Biochemist: A tryptophan on a strand marks this site, with a phenylalanine from a helix nearby. The target is a DUF5678 domain-containing protein from unclassified Candidatus Altiarchaeales, possibly just one domain of it, and the binder is a nanobody.

Target: METGEILKKDSEWLSENMAKLQESYEGKWIAIVNKKIIAFGKNFGEAFDLAKKKFPNINPLIDYVPKKEALIL

Starting nanobody: QVQLVESGGGLVQAGGSLRLSCAASGFTVYSLNMYWYRQAPGKEREWVAAIVRNSDYTEYADSVKGRFTISRDNAKNTVYLQMNSLKPEDTAVYYCYVNGYFQYWGQGTQVTVSA

Structure prediction before any mutation:
Amino acid sequence: METGEILKKDSEWLSENMAKLQESYEGKWIAIVNKKIIAFGKNFGEAFDLAKKKFPNINPLIDYVPKKEALIL
Amino acid sequence: QVQLVESGGGLVQAGGSLRLSCAASGFTVYSLNMYWYRQAPGKEREWVAAIVRNSDYTEYADSVKGRFTISRDNAKNTVYLQMNSLKPEDTAVYYCYVNGYFQYWGQGTQVTVSA
């Protein structure tokens, strides 16, 4: 599977699983390779740097996991 | 088809300001996380700022907090970096970057801050 196909699949997986990810990663940045979270951090730079240490030749999907609503509904 | 074109770099004295622009085509800048990176001579590229997709949430590297502001204009499909209180240490090539269902680096724009 080419890099572009992996990124599209990971983007779809992320969208489908965002609510679940908020339970563990809200307010953090996550790095994803092949539907797996391989690193996370308090900001983009930290998550990206940790991911590159683990997989120097792969450019992971990086996204911010939004905090849950401030108001309880 | 994707293109990122940075502009607005140049030579400026310490304490000065510059605004960088990143004009995008092939996607909508609101729909993907957009970033500024920079690379000083002899150093690795380092992250500078991020603006989060589908929101106005922004983040900055510690070295630029309070001095730099990332923003976007959805009508022009353009991302900006307002750089104030510039220091010689800010001298670098500045790159616009997108990471999402595809990844693309702009060509870069040179910023040189003289003492």
């Amino acid at each position: 599977m080419e890099t572009g196909e992996i990124l599209k699949k990971d983007s779809e997986w992320l969208s489908e699983n965002m609510a679940k990810l908020q339970e563990s990663y809200e307010g953090k940045w996550i790095a994803i390779v092949n539907k797996k979270i391989i690193a996370f951090g308090k900001n983009f730079g930290e998550a990206f740097d940790l991911a590159k240490k683990k997989f120097p030749n792969i450019n992971p999907l990086i996204d911010y996991v939004p905090k849950k609503e401030a108001l309880i509904l | 088809q994707v293109q990122l074109v940075e502009s607005g770099g140049g030579l400026v004295q310490a304490g000065g300001s510059l605004r960088l622009s990143c004009a995008a085509s092939g996607f909508t800048v609101y729909s993907l996380n957009m970033y500024w990176y920079r690379q000083a001579p002899g150093k690795e590229r380092e992250w500078v700022a991020a603006i989060v997709r589908n929101s106005d949430y922004t983040e900055y590297a510690d070295s630029v907090k309070g001095r730099f502001t990332i923003s976007r204009d959805n009508a022009k499909n353009t991302v900006y970096l307002q750089m104030n209180s510039l220091k010689p240490e800010d001298t670098a090539v500045y790159y616009c970057y997108v990471n999402g269902y595809f990844q693309y680096w702009g060509q870069g724009t040179q910023v040189t801050v003289s003492a």

How do they meet?

Structural biologist: Every structure and binding outcome here is a computer prediction, not a measurement. Numbered sequentially, the nanobody's Tyr35, Tyr37 and Trp47 surround target Phe44, while Tyr35, Ala50, Val52 and Glu59 meet target Trp29. Binder Arg53 forms a salt bridge with target Asp63, and CDR3 hydrogen-bonds to the target's backbone. Each mutant is built on and compared with the reference, the best design so far.

Biochemist: What do Tyr57Phe and Gly100Ala in the nanobody do?

Structural biologist: They are predicted to improve binding, and this mutant becomes the reference. In CDR2, Phe57 rests against target Tyr64 as the tyrosine does. In CDR3, Ala100 only grazes target Leu7 and Leu61, like the glycine. These unchanged contacts don't explain the gain.

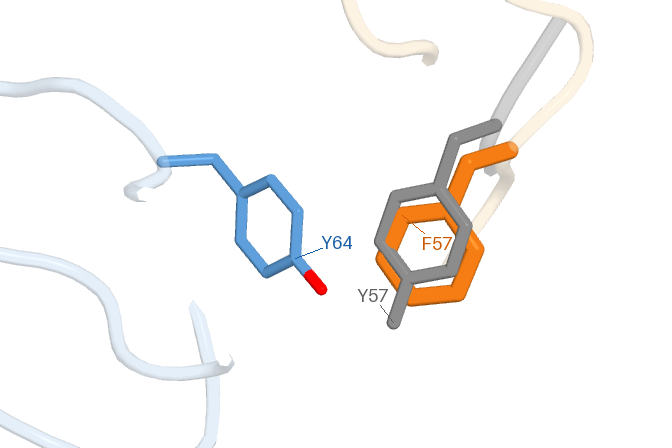
Tyr57Phe beside target Tyr64, with the old side chain gray, the new one orange and the target blue. Throughout, dashed lines are the polar contacts of just the one model drawn; the description keeps to bonds found in a majority of the models.

Biochemist: What about Asn33Tyr with Tyr101Arg?

Structural biologist: That mutant ranks far worse. In the reference, Asn33 of CDR1 hydrogen-bonds to target Asp63, and Tyr101 of CDR3 lies against target Lys8. The mutant has no reliable pose, so crowding at 33 and repulsion between arginine and lysine are only possibilities.

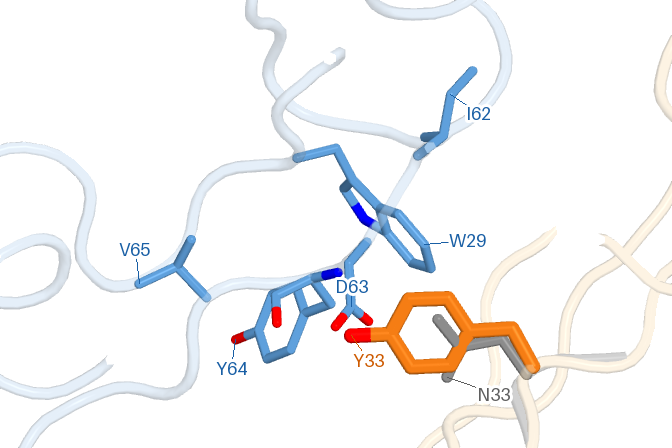
Asn33Tyr laid onto the reference pose, near target Trp29, Asp63 and Tyr64.

Biochemist: And Phe57Met with Gln103Tyr?

Structural biologist: Computed binding goes down. Met57 still meets target Tyr64. In CDR3, Tyr103 keeps glutamine's packing against target Leu7 and Asn59 but loses its hydrogen bonds to the backbone of Asn59 and Pro60. That loss is a plausible cause, though contacts also change around target Trp29 and Phe44.

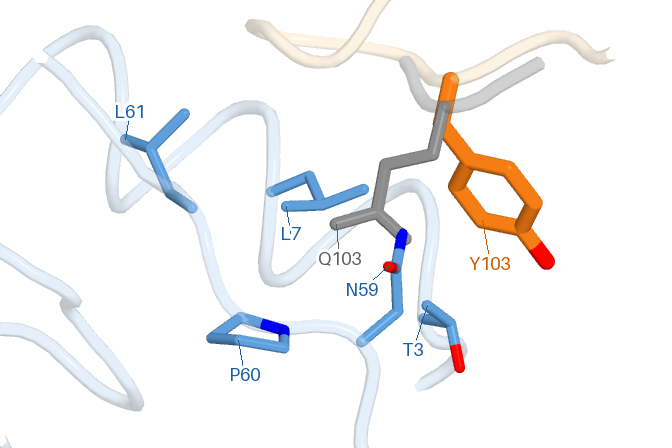
Gln103Tyr with target Leu7, Asn59 and Pro60.

Biochemist: How does Tyr35Arg fare?

Structural biologist: The predicted effect is strongly negative. This CDR1 tyrosine sits against target Trp29 and Phe44, and with arginine the nanobody cannot be placed confidently. Burying a charge in that hydrophobic patch is probably costly.

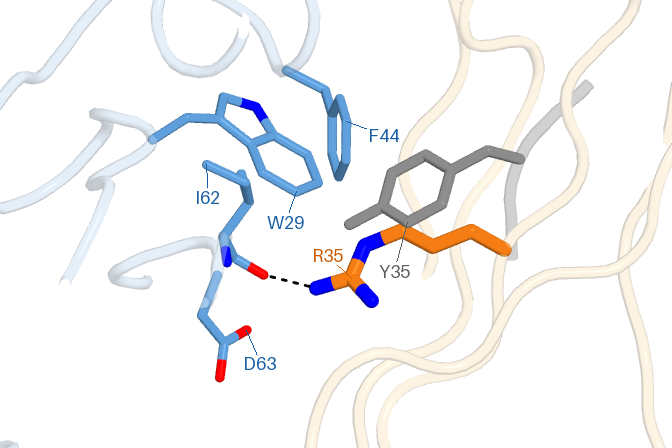
Tyr35Arg with target Trp29, Phe44, Ile62 and Asp63.

Biochemist: What happens with Asn99Phe and Ala100Trp in CDR3?

Structural biologist: Computed binding falls sharply, and no dependable pose emerges. Binder Asn99 hydrogen-bonds to the backbone of target Pro60 and Ile62, which a phenylalanine side chain cannot do. Two large rings may also crowd the loop, but this pair cannot separate those effects.

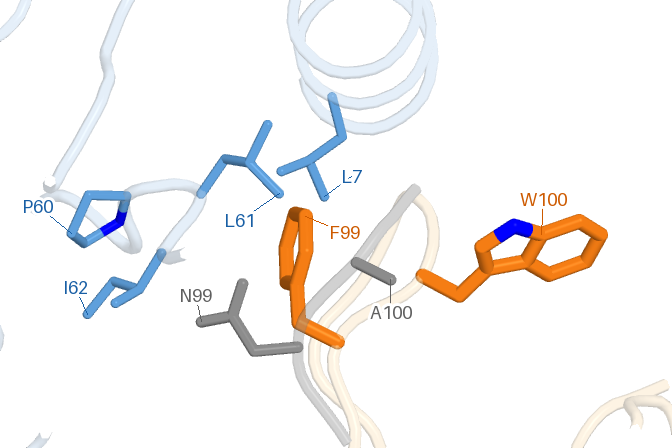
Asn99Phe and Ala100Trp laid onto the reference pose, near target Leu7, Pro60, Leu61 and Ile62.

Biochemist: And Tyr97His, also in CDR3?

Structural biologist: It ranks much worse. The tyrosine only brushes target Phe44 and Phe48, while histidine makes no steady contact. Binder Glu59 gains a hydrogen bond to the target's Phe44 backbone, so the contacts hardly explain so large a drop. Perhaps the larger ring supports the packing around Phe44.

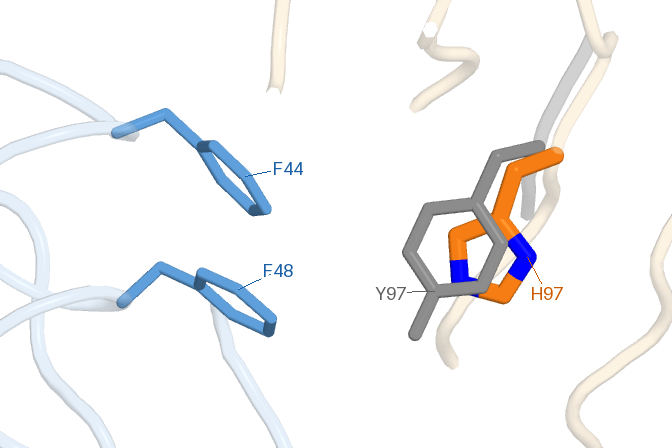
Tyr97His with target Phe44 and Phe48.

Biochemist: What comes of Glu59Ile with Phe102Gln?

Structural biologist: The pair is predicted to impair binding severely, leaving the pose uncertain. Glu59 in CDR2 hydrogen-bonds to target Trp29 and lies against both it and Asn43, whereas Phe102 in CDR3 scarcely reaches target Leu7. Isoleucine cannot accept the indole's hydrogen bond, which makes it the likelier culprit.

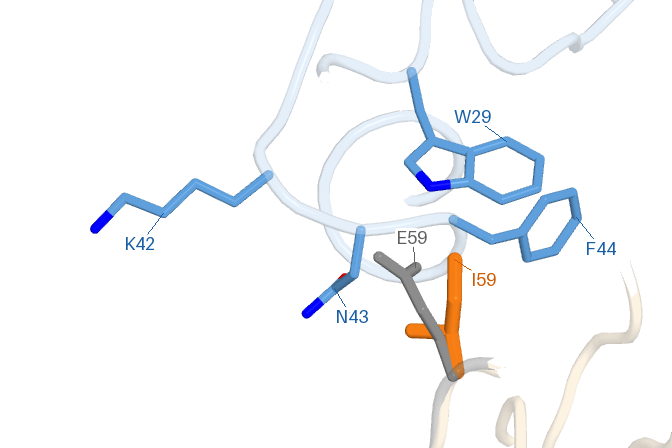
Glu59Ile laid onto the reference pose, near target Trp29, Lys42, Asn43 and Phe44.

Biochemist: How about Tyr101Ile alone?

Structural biologist: Computed binding goes down steeply. The binder trades packing against target Lys8 for glancing contacts with Gly4, Leu7, Lys8 and Ser11. A short, branched side chain probably cannot lie along the lysine as a flat ring does.

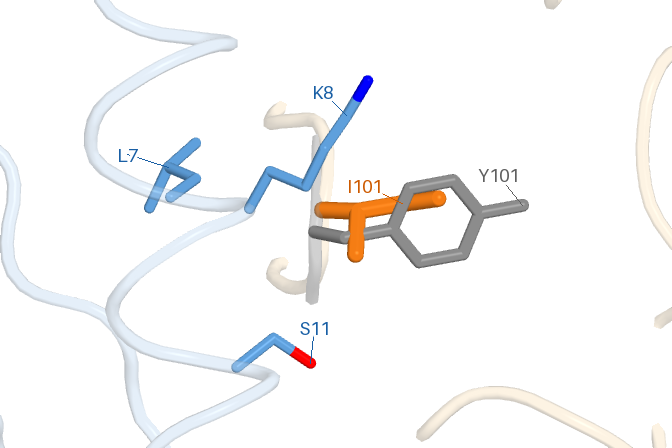
Tyr101Ile with target Leu7, Lys8 and Ser11.

Biochemist: And Ala50Asp with Phe102Tyr?

Structural biologist: This mutant ranks far worse, with no trustworthy pose. Ala50 in CDR2 tucks against target Trp29, where a carboxylate would probably be poorly solvated. The extra hydroxyl at 102, near target Leu7, looks milder, but neither replacement appears alone.

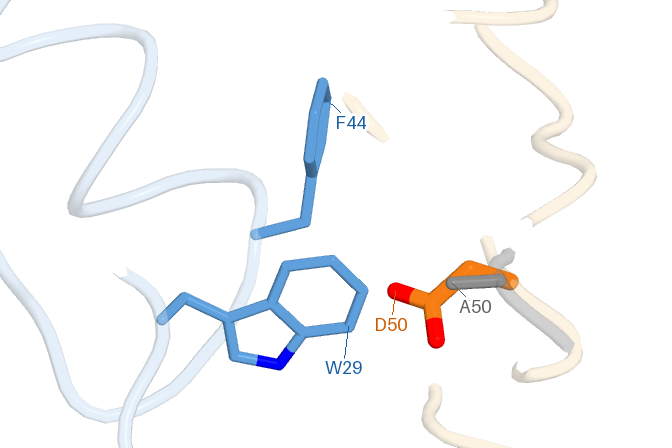
Ala50Asp with target Trp29 and Phe44.

Biochemist: What does Tyr35Phe do?

Structural biologist: Computed binding goes up, making this the reference. The ring still meets target Trp29 and Phe44, while binder Asn33 gains packing against Trp29, and binder Tyr37 against target Phe48. Removing the hydroxyl seems to suit these nonpolar surroundings, consistent with arginine's poor showing.

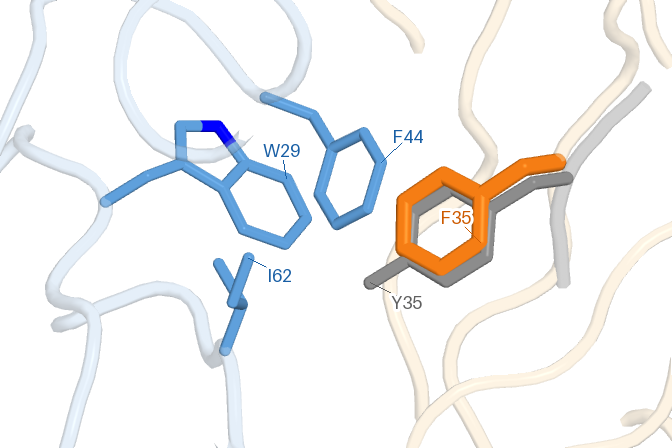
Tyr35Phe with target Trp29, Phe44 and Ile62.

Biochemist: What about Phe35Leu with Phe57Ile?

Structural biologist: The predicted effect is positive, and both enter the reference. Leu35 gives up target Trp29 but keeps Phe44, which binder Asn99 now touches too. Ile57 holds on to target Tyr64. Apparently neither position needs an aromatic ring, although the gain cannot be assigned to either replacement.

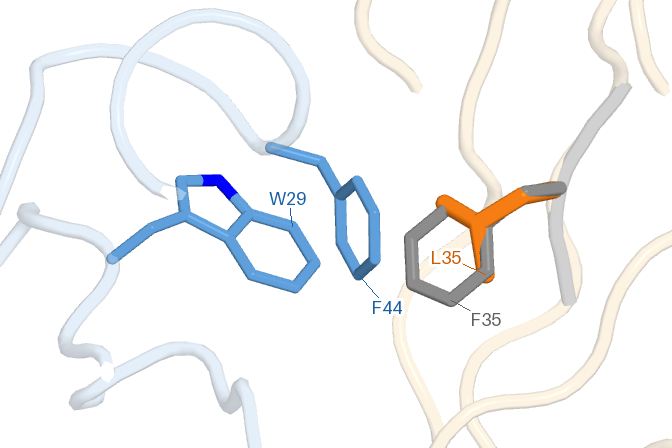
Phe35Leu with target Trp29 and Phe44.

Biochemist: How do Asn33Val and Asn99Gly fare?

Structural biologist: They rank far worse. Val33 touches target Trp29 and Asp63 but lacks the hydrogen bond to Asp63. Gly99 loses the packing against target Phe44 and Ile62 and the bond to Pro60, leaving a backbone-to-backbone bond with Ile62. The pose shifts, bringing binder Val2 and Phe27 onto target Leu7 while binder Trp47, Tyr97 and Gln103 shed contacts. The asparagines may help hold the nanobody in register.

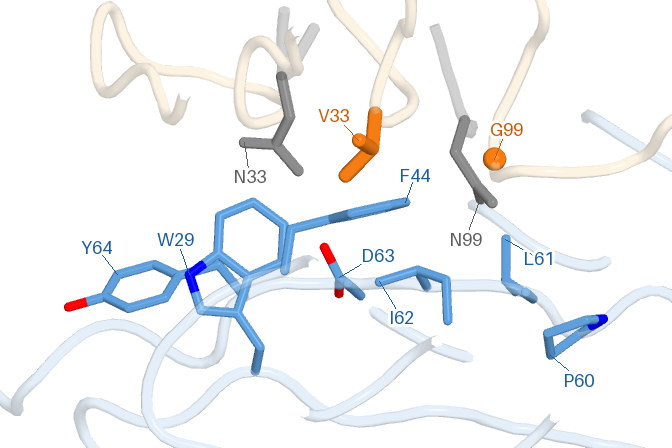
Asn99Gly and Asn33Val with target Trp29, Phe44, Pro60, Ile62 and Asp63.

Biochemist: And Asn33Glu with Leu35Thr?

Structural biologist: They are predicted to impair binding greatly. Glu33 stays against target Trp29 but puts a negative charge beside Asp63 in place of a hydrogen bond. Thr35 still meets target Phe44, while binder Ile57 loses target Tyr64. Repulsion is a likely cause, though the smaller, more polar threonine may contribute.

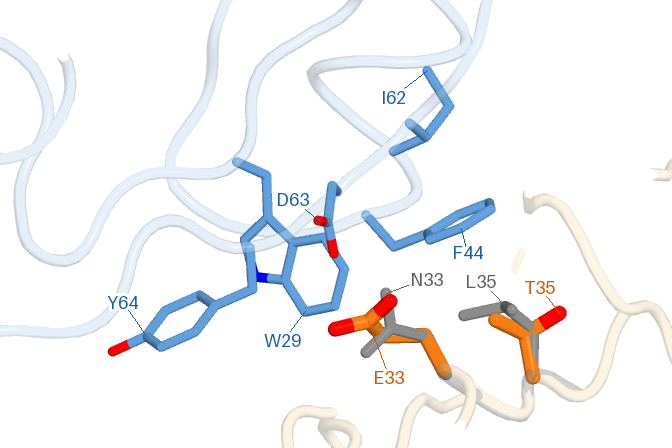
Asn33Glu and Leu35Thr with target Trp29, Phe44, Asp63 and Tyr64.

Biochemist: What follows from Val52Trp with Gln103Ser?

Structural biologist: Computed binding drops a long way. Trp52 in CDR2 keeps valine's partners, target Trp29 and Tyr64, but binder Glu59 stops packing against Trp29. Ser103 only skims target Leu7 and Asn59, without glutamine's bonds to the backbone. Serine seems too short, and tryptophan may disturb its neighbours.

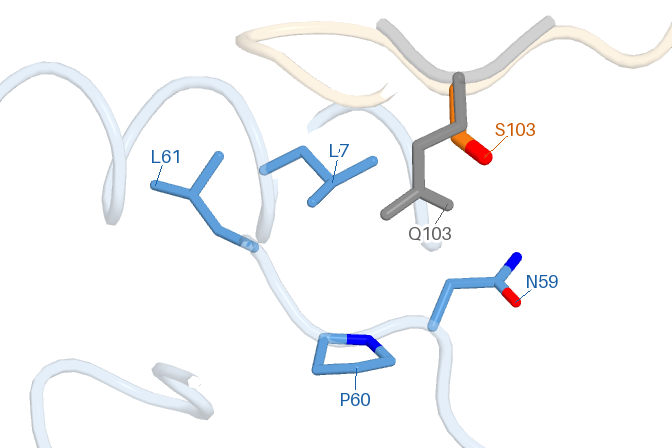
Gln103Ser with target Leu7, Asn59 and Pro60.

Biochemist: What about Asn99Phe by itself?

Structural biologist: It ranks far below the reference. The ring lies against target Phe44, Leu61 and Ile62, but the hydrogen bonds to the Pro60 and Ile62 backbone vanish. Contacts of binder Tyr97, Tyr101 and Gln103 also rearrange. Hydrophobic packing apparently cannot make up for the amide's bonds.

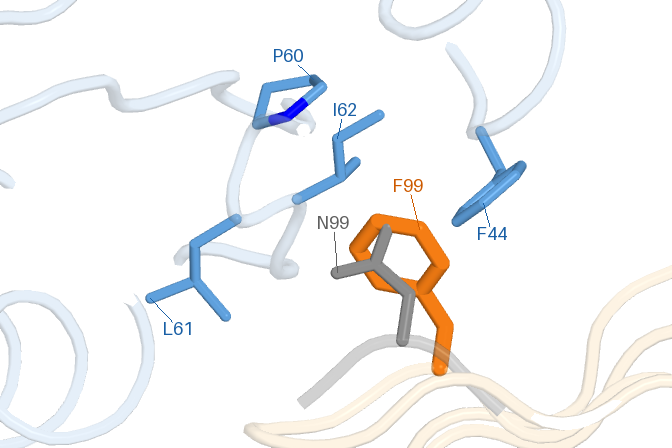
Asn99Phe with target Phe44, Pro60, Leu61 and Ile62.

Biochemist: And Glu59Asp with Gln103Ala?

Structural biologist: The predicted effect is large and negative. Binder Asp59 keeps the charge but loses the hydrogen bond and packing with target Trp29. Ala103 hardly reaches target Leu7 and Asn59 and makes no bonds to the backbone, and binder Ile57 slips off target Tyr64. Lost reach at either replaced position could be responsible.

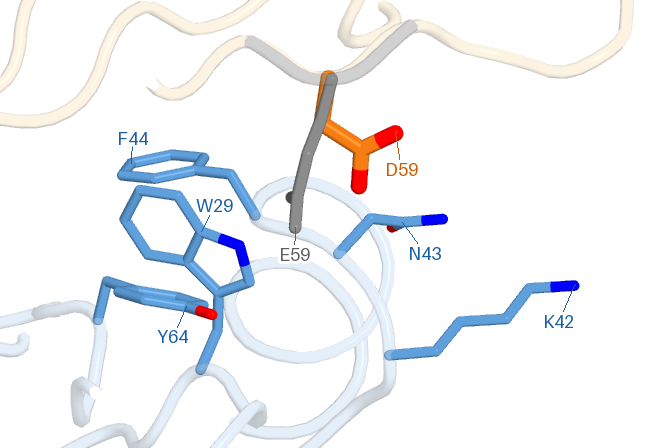
Glu59Asp with target Trp29, Lys42, Asn43 and Tyr64.

Biochemist: Which design ranks best overall?

Structural biologist: The one carrying Tyr35Leu, Tyr57Ile and Gly100Ala. It ranks far better than the start, and its interface is predicted with confidence.

Final nanobody: QVQLVESGGGLVQAGGSLRLSCAASGFTVYSLNMLWYRQAPGKEREWVAAIVRNSDITEYADSVKGRFTISRDNAKNTVYLQMNSLKPEDTAVYYCYVNAYFQYWGQGTQVTVSA

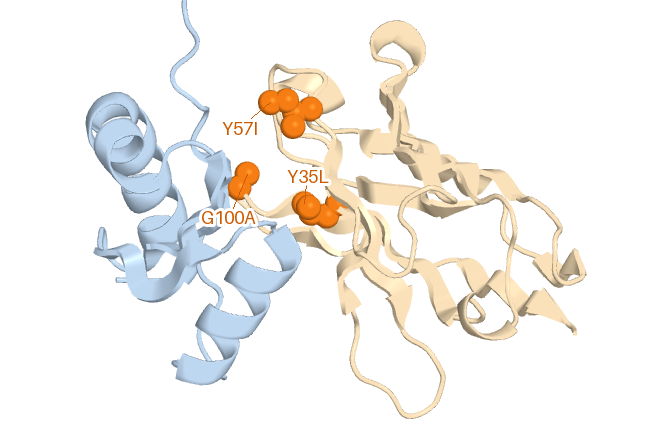
The whole final complex, with the target pale blue, the binder pale orange and the side chains of Leu35, Ile57 and Ala100 as orange spheres.

Biochemist: So what does this target want from a binder?

Structural biologist: The predictions favor nonpolar cover for its aromatic residues. Binder Leu35, Tyr37, Trp47 and Tyr97 enclose target Phe44, binder Ala50 and Val52 meet target Trp29, and binder Val52 and Ile57 meet target Tyr64. Tyrosine is preferred over histidine at 97 and over isoleucine at 101, despite modest contacts.

They also favor polar side chains with the reach to find their partners: binder Asn33 and Arg53 for target Asp63, binder Glu59 for target Trp29, and binder Asn99 and Gln103 for the target backbone from Asn59 to Ile62. Single replacements argue against arginine at 35 and phenylalanine at 99. Paired ones suggest, less firmly, avoiding acids at 33 and 50, shorter side chains at 59 and 103, and any exchange of these hydrogen bonds for bulk.